The target was a DUF2384 domain-containing protein from Deinococcus, and the sequence used may represent just one domain of it. The binding site was a partly hydrophobic surface of helices, bordered by loops with charged side chains.

Target sequence: MNAHAHSQQPQAPRADLARILETEDYSLENIEAVALSLGGRQGADHFLNKRFPELGGRTPEEAVNDGDGEGVMYFLLRF

Starting binder, a 125-residue nanobody: QVQLVESGGGSVQAGGSLRLSCVASGDTSSLRTLGWFRQAPGKEREGVAALSILFGLTYYADSVKGRFTVSLDNAKNTVYLQMNSLKPEDTALYYCAAFRTILLNEIPAELADYWGQGTQVTVSA

Predicted structure:
């Protein structure tokens, strides 16, 4: 959990990593939530828009759209 | 294993610029932070600048903010340190370091997993 949240009001998505891993829900929404937890809005935007050799030269969004969301999440989490 | 090789050091007059390069090779996919440290004679090694590989976030020591810029060329596995407005107090042996850990806003040398051999920067008054 990110410490800057102080209430139950709607906020930017937060990662529930345990639930994501248990359900294997590697959607772009959940990948963004994890990236936000690790690098904030700026870091997540950088990650999502950058091409990585580890993703075959694709952005995370492109890789997810190709069905490789699991690979993106593992890359993000250092599996 | 990861190998780090620095280059670009040299001598320059105060006010000048230098660009250091550090090429990372080997099993680089596990790396998360690349950084630059320096050690002047009689002083302790200090963190200068660092870059989060996945998030593009950068951190700079107060003494170099606004003068130094760290950047990464992913295709070449090369991290750069552009050093502008150099001062005699920037004279030091500069080291590239790599971390498997995401560092948020400090550059602790004790957490570095790999080190380069260093490249000398000398700034004349």
């Amino acid at each position: 959990m990110n410490a800057h949240a102080h209430s139950q009001q709607p906020q930017a998505p937060r990662a529930d990593l345990a639930r994501i891993l248990e359900t294997e829900d590697y959607s772009l929404e959940n990948i963004e939530a994890v990236a936000l937890s690790l690098g904030g809005r700026q870091g997540a935007d950088h990650f999502l828009n950058k091409r990585f050799p580890e993703l075959g030269g694709r952005t995370p969004e492109e890789a997810v759209n190709d069905g490789d969301g699991e690979g993106v999440m593992y890359f993000l989490l250092r599996f | 294993q990861v190998q780090l090789v620095e280059s670009g050091g040299g001598s320059v007059q105060a006010g000048g610029s230098l660009r250091l390069s550090c090429v990372a090779s080997g099993d680089t996919s596990s790396l998360r932070t690349l950084g630059w440290f320096r050690q002047a004679p009689g002083k302790e090694r200090e963190g200068v600048a660092a870059l989060s590989i996945l998030f593009g976030l950068t951190y700079y020591a107060d003494s170099v903010k606004g003068r130094f810029t760290v950047s990464l060329d992913n295709a070449k596995n090369t991290v750069y340190l552009q050093m502008n407005s150099l001062k005699p107090e920037d004279t030091a042996l500069y080291y590239c370091a790599a971390f498997r850990t995401i560092l948020l806003n400090e550059i602790p040398a004790e957490l570095a997993d790999y080190w380069g051999q260093g490249t000398q920067v000398t700034v004349s008054a």

Residues are numbered sequentially along each chain, not by an antibody scheme. All structures and outcomes here were predicted by a model, and none was checked by experiment.

At the start, the binder's CDR2 covered the hydrophobic patch. Its L54 lay against target F47, F52, F75 and L76, its F55 against target L38, G39, G43, F47 and L76, and its L57 across target G39, Q42 and G43. Binder I53 made a backbone hydrogen bond to target K50. In CDR1, S29 met target E54, while R32 hydrogen-bonded to the backbone of target F75 and lay close to the like charge of target R78.

Each variant carried several mutations in the binder and was compared with the reference, the best design up to that point.

S29G/R32N/F55K/L57S was a much poorer predicted binder than the starting design, and the model could not place it reliably. A charged lysine replaced the F55 ring among the target's nonpolar residues, and serine offered less surface than L57 to target G39 and G43. The shorter N32 may also have been unable to reach the target's F75 backbone.

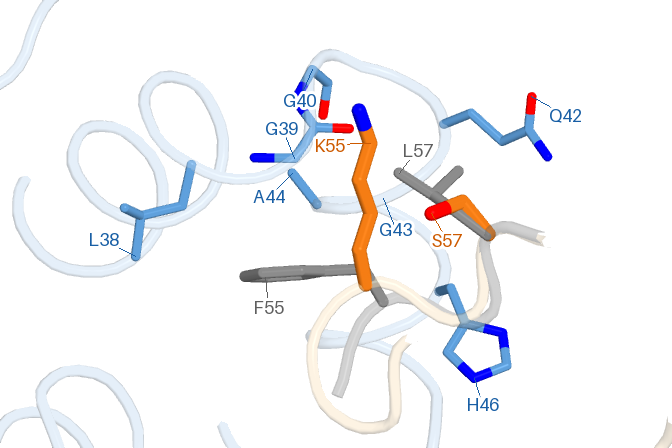
F55K and L57S laid onto the earlier pose near target L38, G39, Q42 and G43, with old side chains gray, new ones orange and target residues blue. The close-ups each come from a single predicted structure, whose polar contacts are dashed; the text follows the consensus of the predictions, so the two can differ.

S30E/G56S/L57I/R100K was strongly disfavored by the calculation and had no dependable pose. Binder S30 and R100 had only grazed target R78, as G56 had target H46. L57 had the most substantial contact, and isoleucine, which branches nearer the backbone, may have fitted less well along the helix at target G39, Q42 and G43.

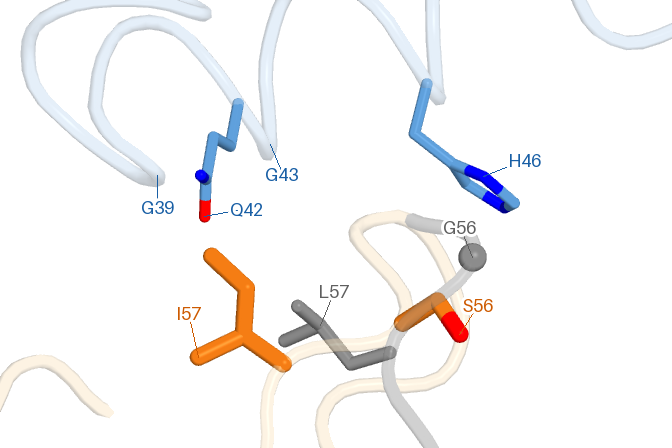
L57I and G56S near target G39, Q42, G43 and H46.

With S29L/T101L/I102L, the nanobody was less likely to bind, by the model, and its placement was uncertain. Of these positions, only S29 had made a steady contact, with target E54. Leucine may have suited that acidic neighbor less well than a small hydroxyl did, although the two CDR3 mutations could also have contributed.

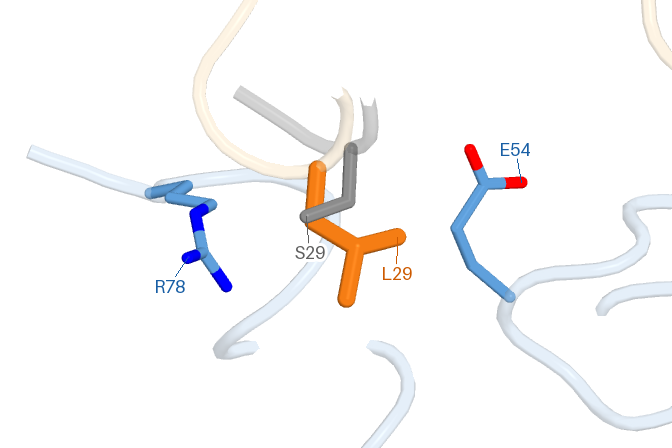
S29L near target E54 and R78.

R100Y/P108V/A112V was a better predicted binder and became the reference. In CDR3, R100 had only brushed target R78, whereas Y100 rested against it. An aromatic ring can lie along an arginine without the repulsion of a second positive charge, which plausibly helped. The close approach of like charges between binder R32 and target R78 also disappeared. Positions 108 and 112 had no steady target contact before or after, but an indirect contribution could not be excluded.

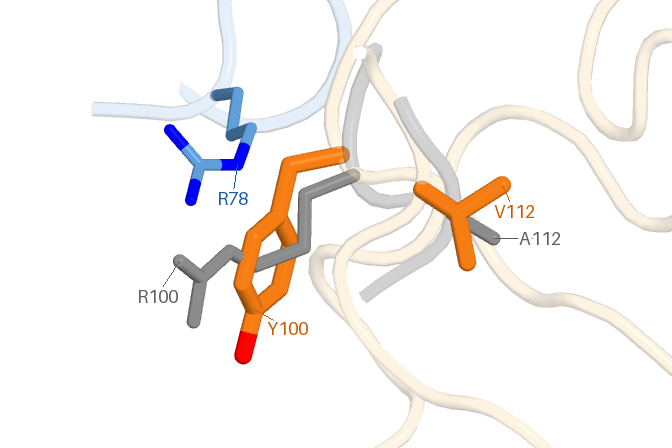
R100Y and A112V, with target R78.

The calculation strongly disfavored Y100R/T101R/V108P and found no reliable pose for it. This variant undid two of the preceding mutations, exchanging the tyrosine against target R78 for a positive charge again. That fitted a preference for the ring at position 100, though its effect could not be separated from those at 101 and 108, neither of which had been in steady contact.

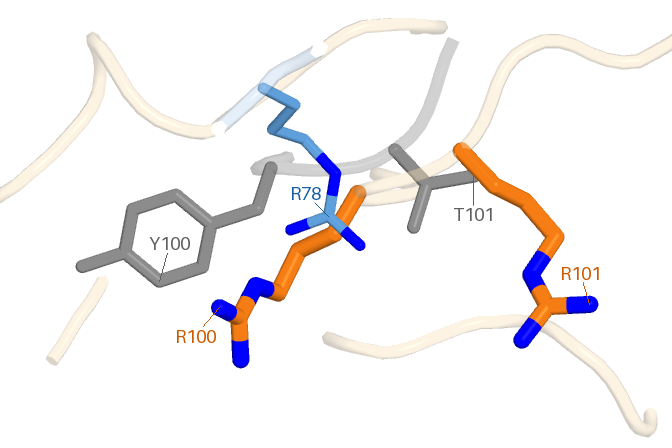
Y100R and T101R, with target R78.

S29Y/I53D/G56Y was far less likely to bind, by the model, and could not be positioned with confidence. In the reference, these binder residues made only light contacts: S29 with target E54 and F75, I53 with H46 and K50, and G56 with H46. Two large rings may have crowded the rim of the site, and aspartate put a charge beside the hydrophobic tip of CDR2.

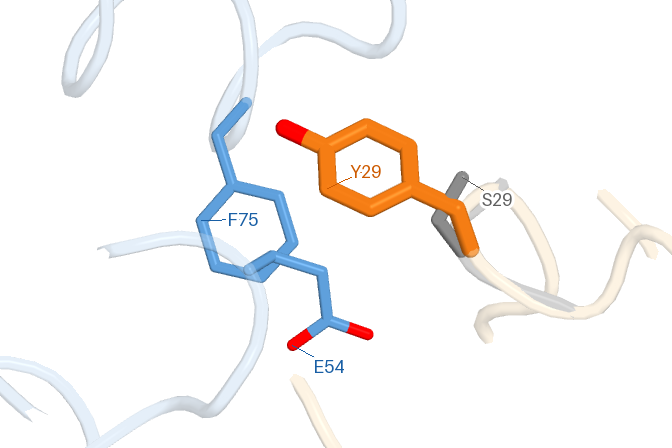
S29Y laid onto the earlier pose, near target E54 and F75.

L54F/F55I/G56F gave a much poorer predicted binder with no trustworthy pose. All the new side chains were hydrophobic, but their shapes differed. Phenylalanine needed more room than L54 among target F47, F52, F75 and L76, while isoleucine lacked the flat face that F55 had laid over target G39 and G43. Replacing binder G56 may also have strained the loop.

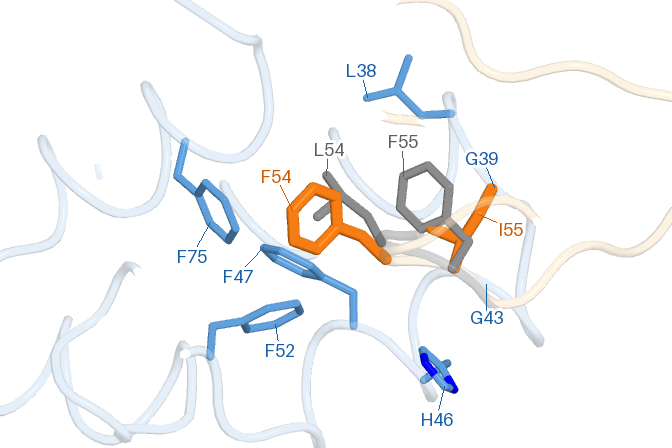
F55I and L54F laid onto the earlier pose, near target L38, G39, G43, F47, F52 and F75.

S30K/F55Y/L57K/Y100I was heavily disfavored by the calculation, leaving its binding mode unresolved. Binder S30 had made a backbone hydrogen bond to target R78, and Y100 had leaned on the same residue. The mutations brought a positive charge to that arginine and took away the ring. In CDR2, they added a hydroxyl and a charge where F55 and L57 had covered a largely nonpolar helix face.

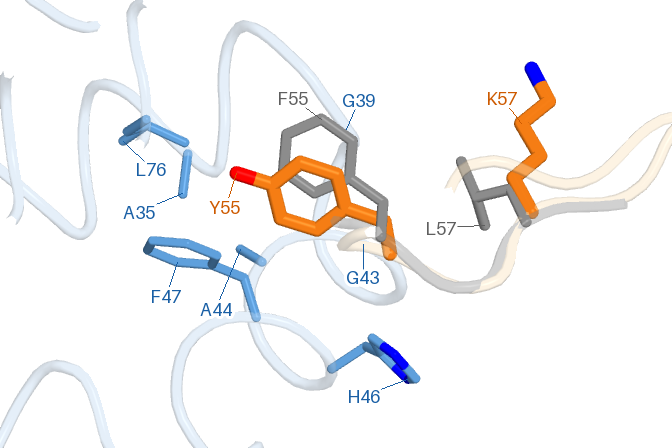
F55Y and L57K laid onto the earlier pose, near target G39, G43, F47 and L76.

S30Q/T33I/L104I was more likely to bind, by the model, and was carried forward as the reference. Q30 kept both the backbone hydrogen bond and the packing that S30 had with target R78. Positions 33 and 104 still made no steady target contact, but binder I102 now lay against target L38. The mutations may have settled CDR3 closer to the hydrophobic patch, although none could be credited individually.

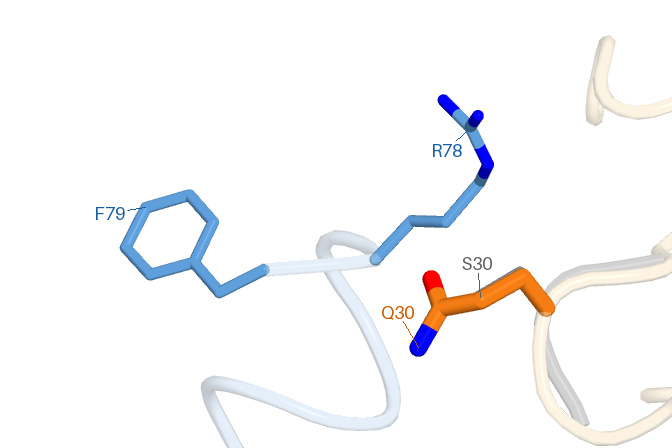
S30Q beside target R78 and F79.

The calculation favored F99L/T101R/A109P/L111E, which became the new reference. None of these CDR3 positions touched the target steadily before or after. Elsewhere, binder L103 gained contact with target L38, and binder R32 came to rest against target F75. An indirect effect on loop shape was a plausible explanation. T101R had also appeared in a disfavored variant, so it was evidently tolerable in at least some combinations.

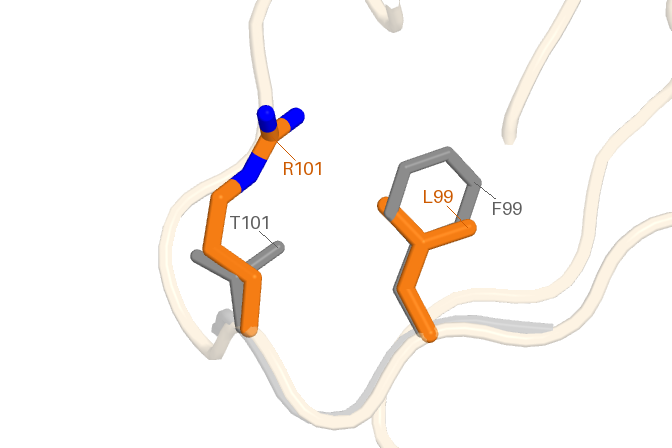
F99L and T101R, with no target residue close enough to be drawn.

S29Y/R32E/I53W made a far poorer predicted binder, for which no pose was convincing. Glutamate might have seemed a good partner for target R78, but it could not donate the hydrogen bond that R32 had made to the target's F75 backbone. Bulky rings also replaced S29, next to target E54, and I53, which had made the backbone hydrogen bond to target K50.

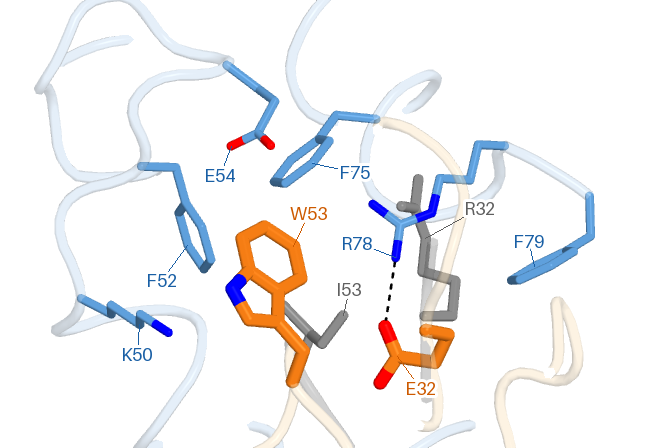
I53W and R32E near target K50, E54, F75 and R78.

By the model, R32N/F55L/L57K was much less likely to bind, and its position on the target was uncertain. F55 by then reached target A35 as well as its original partners, and the smaller leucine probably could not cover the same area. The variant also shortened the side chain that had bonded to target F75 and put a charge in place of L57 over the target's glycines.

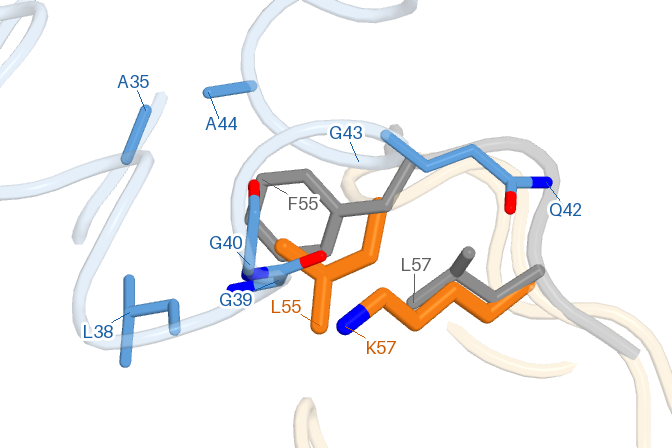
F55L and L57K laid onto the earlier pose, near target A35, L38, G39, Q42 and G43.

R32Y/G56H/I102S was strongly disfavored by the calculation, with no reliable placement. Tyrosine kept bulk at position 32 but was unlikely to reproduce arginine's hydrogen-bond geometry at target F75. Serine removed the hydrophobic side chain that had met target L38, and histidine added volume where binder G56 had just skimmed target H46.

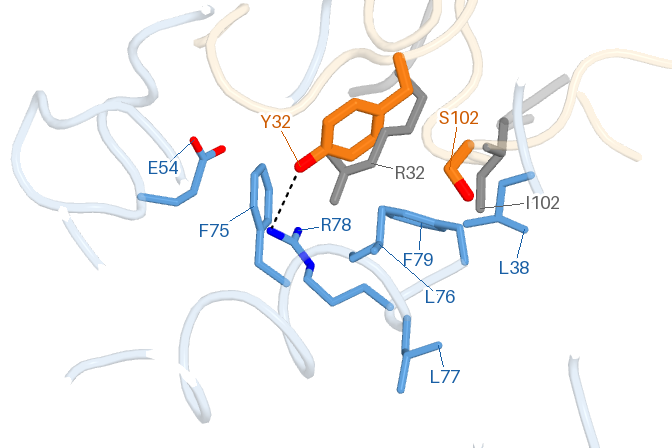
R32Y and I102S near target L38, F75 and R78.

S29G/F55Y/L103F was a much poorer predicted binder and lacked a well-defined pose, despite fairly conservative mutations. The added hydroxyl at position 55 may have found no partner among target A35, L38, F47 and L76. The variant also removed the serine side chain beside target E54 and enlarged the residue against target L38, so the cause remained ambiguous.

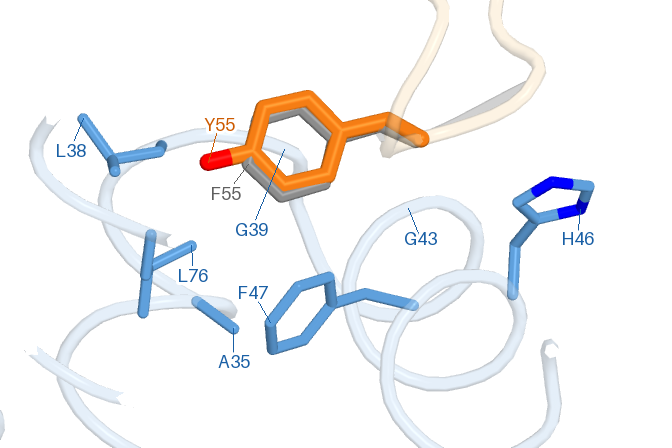
F55Y laid onto the earlier pose, near target A35, L38, G39, G43, F47 and L76.

S29R/F55Y/G56R came out far less likely to bind, by the model, again without a dependable pose. Arginine at 29 could in principle have paired with target E54, but any such benefit was not enough. The tyrosine hydroxyl was again introduced at the hydrophobic patch, and a long, charged side chain replaced the glycine next to target H46.

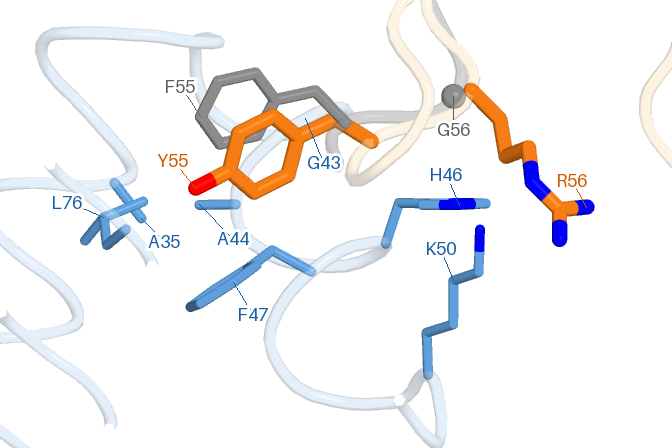
F55Y and G56R laid onto the earlier pose, near target H46, F47, K50 and L76.

The calculation strongly disfavored T28I/Q30S/L99F/Y100R, although this variant could be placed on the target. S30 only grazed target R78, where Q30 had packed against it. R100 made a backbone hydrogen bond to R78 in place of the tyrosine's packing, and binder S29 lost contact with target E54. Positions 28 and 99 remained without steady contacts. Looser packing around R78 and the return of a like charge probably outweighed the new bond.

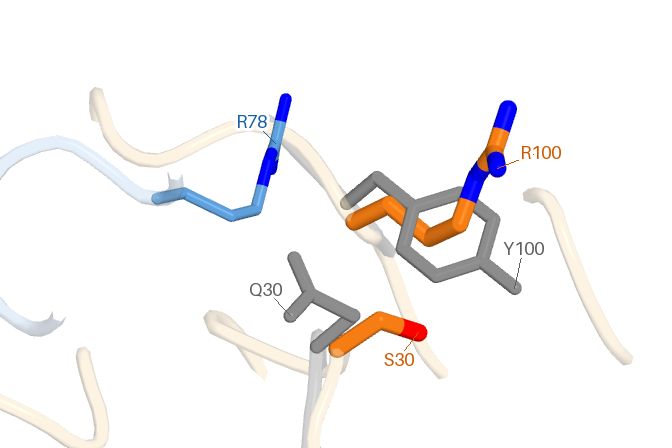
Y100R and Q30S beside target R78, with the old binder laid onto the new pose.

The best design overall combined R100Y/P108V/A112V, S30Q/T33I/L104I and F99L/T101R/A109P/L111E. It was a far better predicted binder than the starting design, and its interface was modelled with confidence. Among the mutated residues, only Q30 and Y100 contacted the target. Framework residue N74 also lay against target K50.

Final sequence: QVQLVESGGGSVQAGGSLRLSCVASGDTSQLRILGWFRQAPGKEREGVAALSILFGLTYYADSVKGRFTVSLDNAKNTVYLQMNSLKPEDTALYYCAALYRILINEIVPEEVDYWGQGTQVTVSA

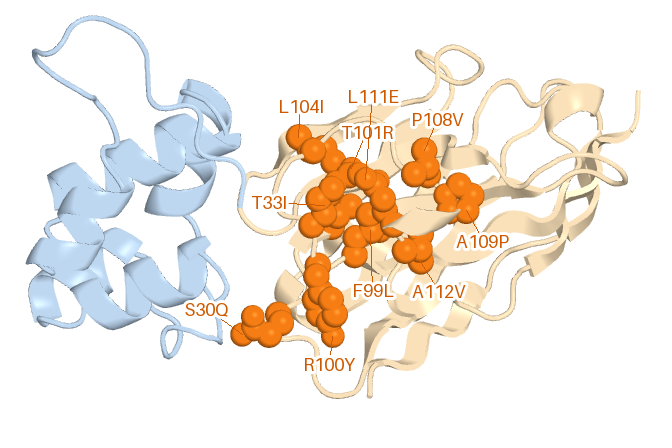
The whole final complex, with the target pale blue, the binder pale orange and the side chains that differ from the start as orange spheres.

Overall, the predictions favored a closely fitting hydrophobic CDR2. Binder L54 sat among target F47, F52, F75 and L76, while F55 and L57 covered the helix face where target G39 and G43 left room for a close approach. Hydrophobic CDR3 residues, I102 and L103, extended the contact at target L38. Around the rim, the favored binder had a small polar residue at 29 beside target E54, arginine at 32 bonded to the target's F75 backbone, I53 with its backbone bond to target K50, and glycine at 56. Against target R78, it had uncharged side chains large enough to pack, glutamine at 30 and tyrosine at 100.

The predictions argued against adding charge or polarity at binder positions 55 and 57, reshaping the CDR2 side chains, adding bulk at 29 or 56, replacing R32, and placing a positive charge at 30 or 100. Because mutations always came in groups, these preferences were inferred from combinations. Every favored variant left CDR2 intact and mainly altered CDR3, often at positions that made no steady contact with the target.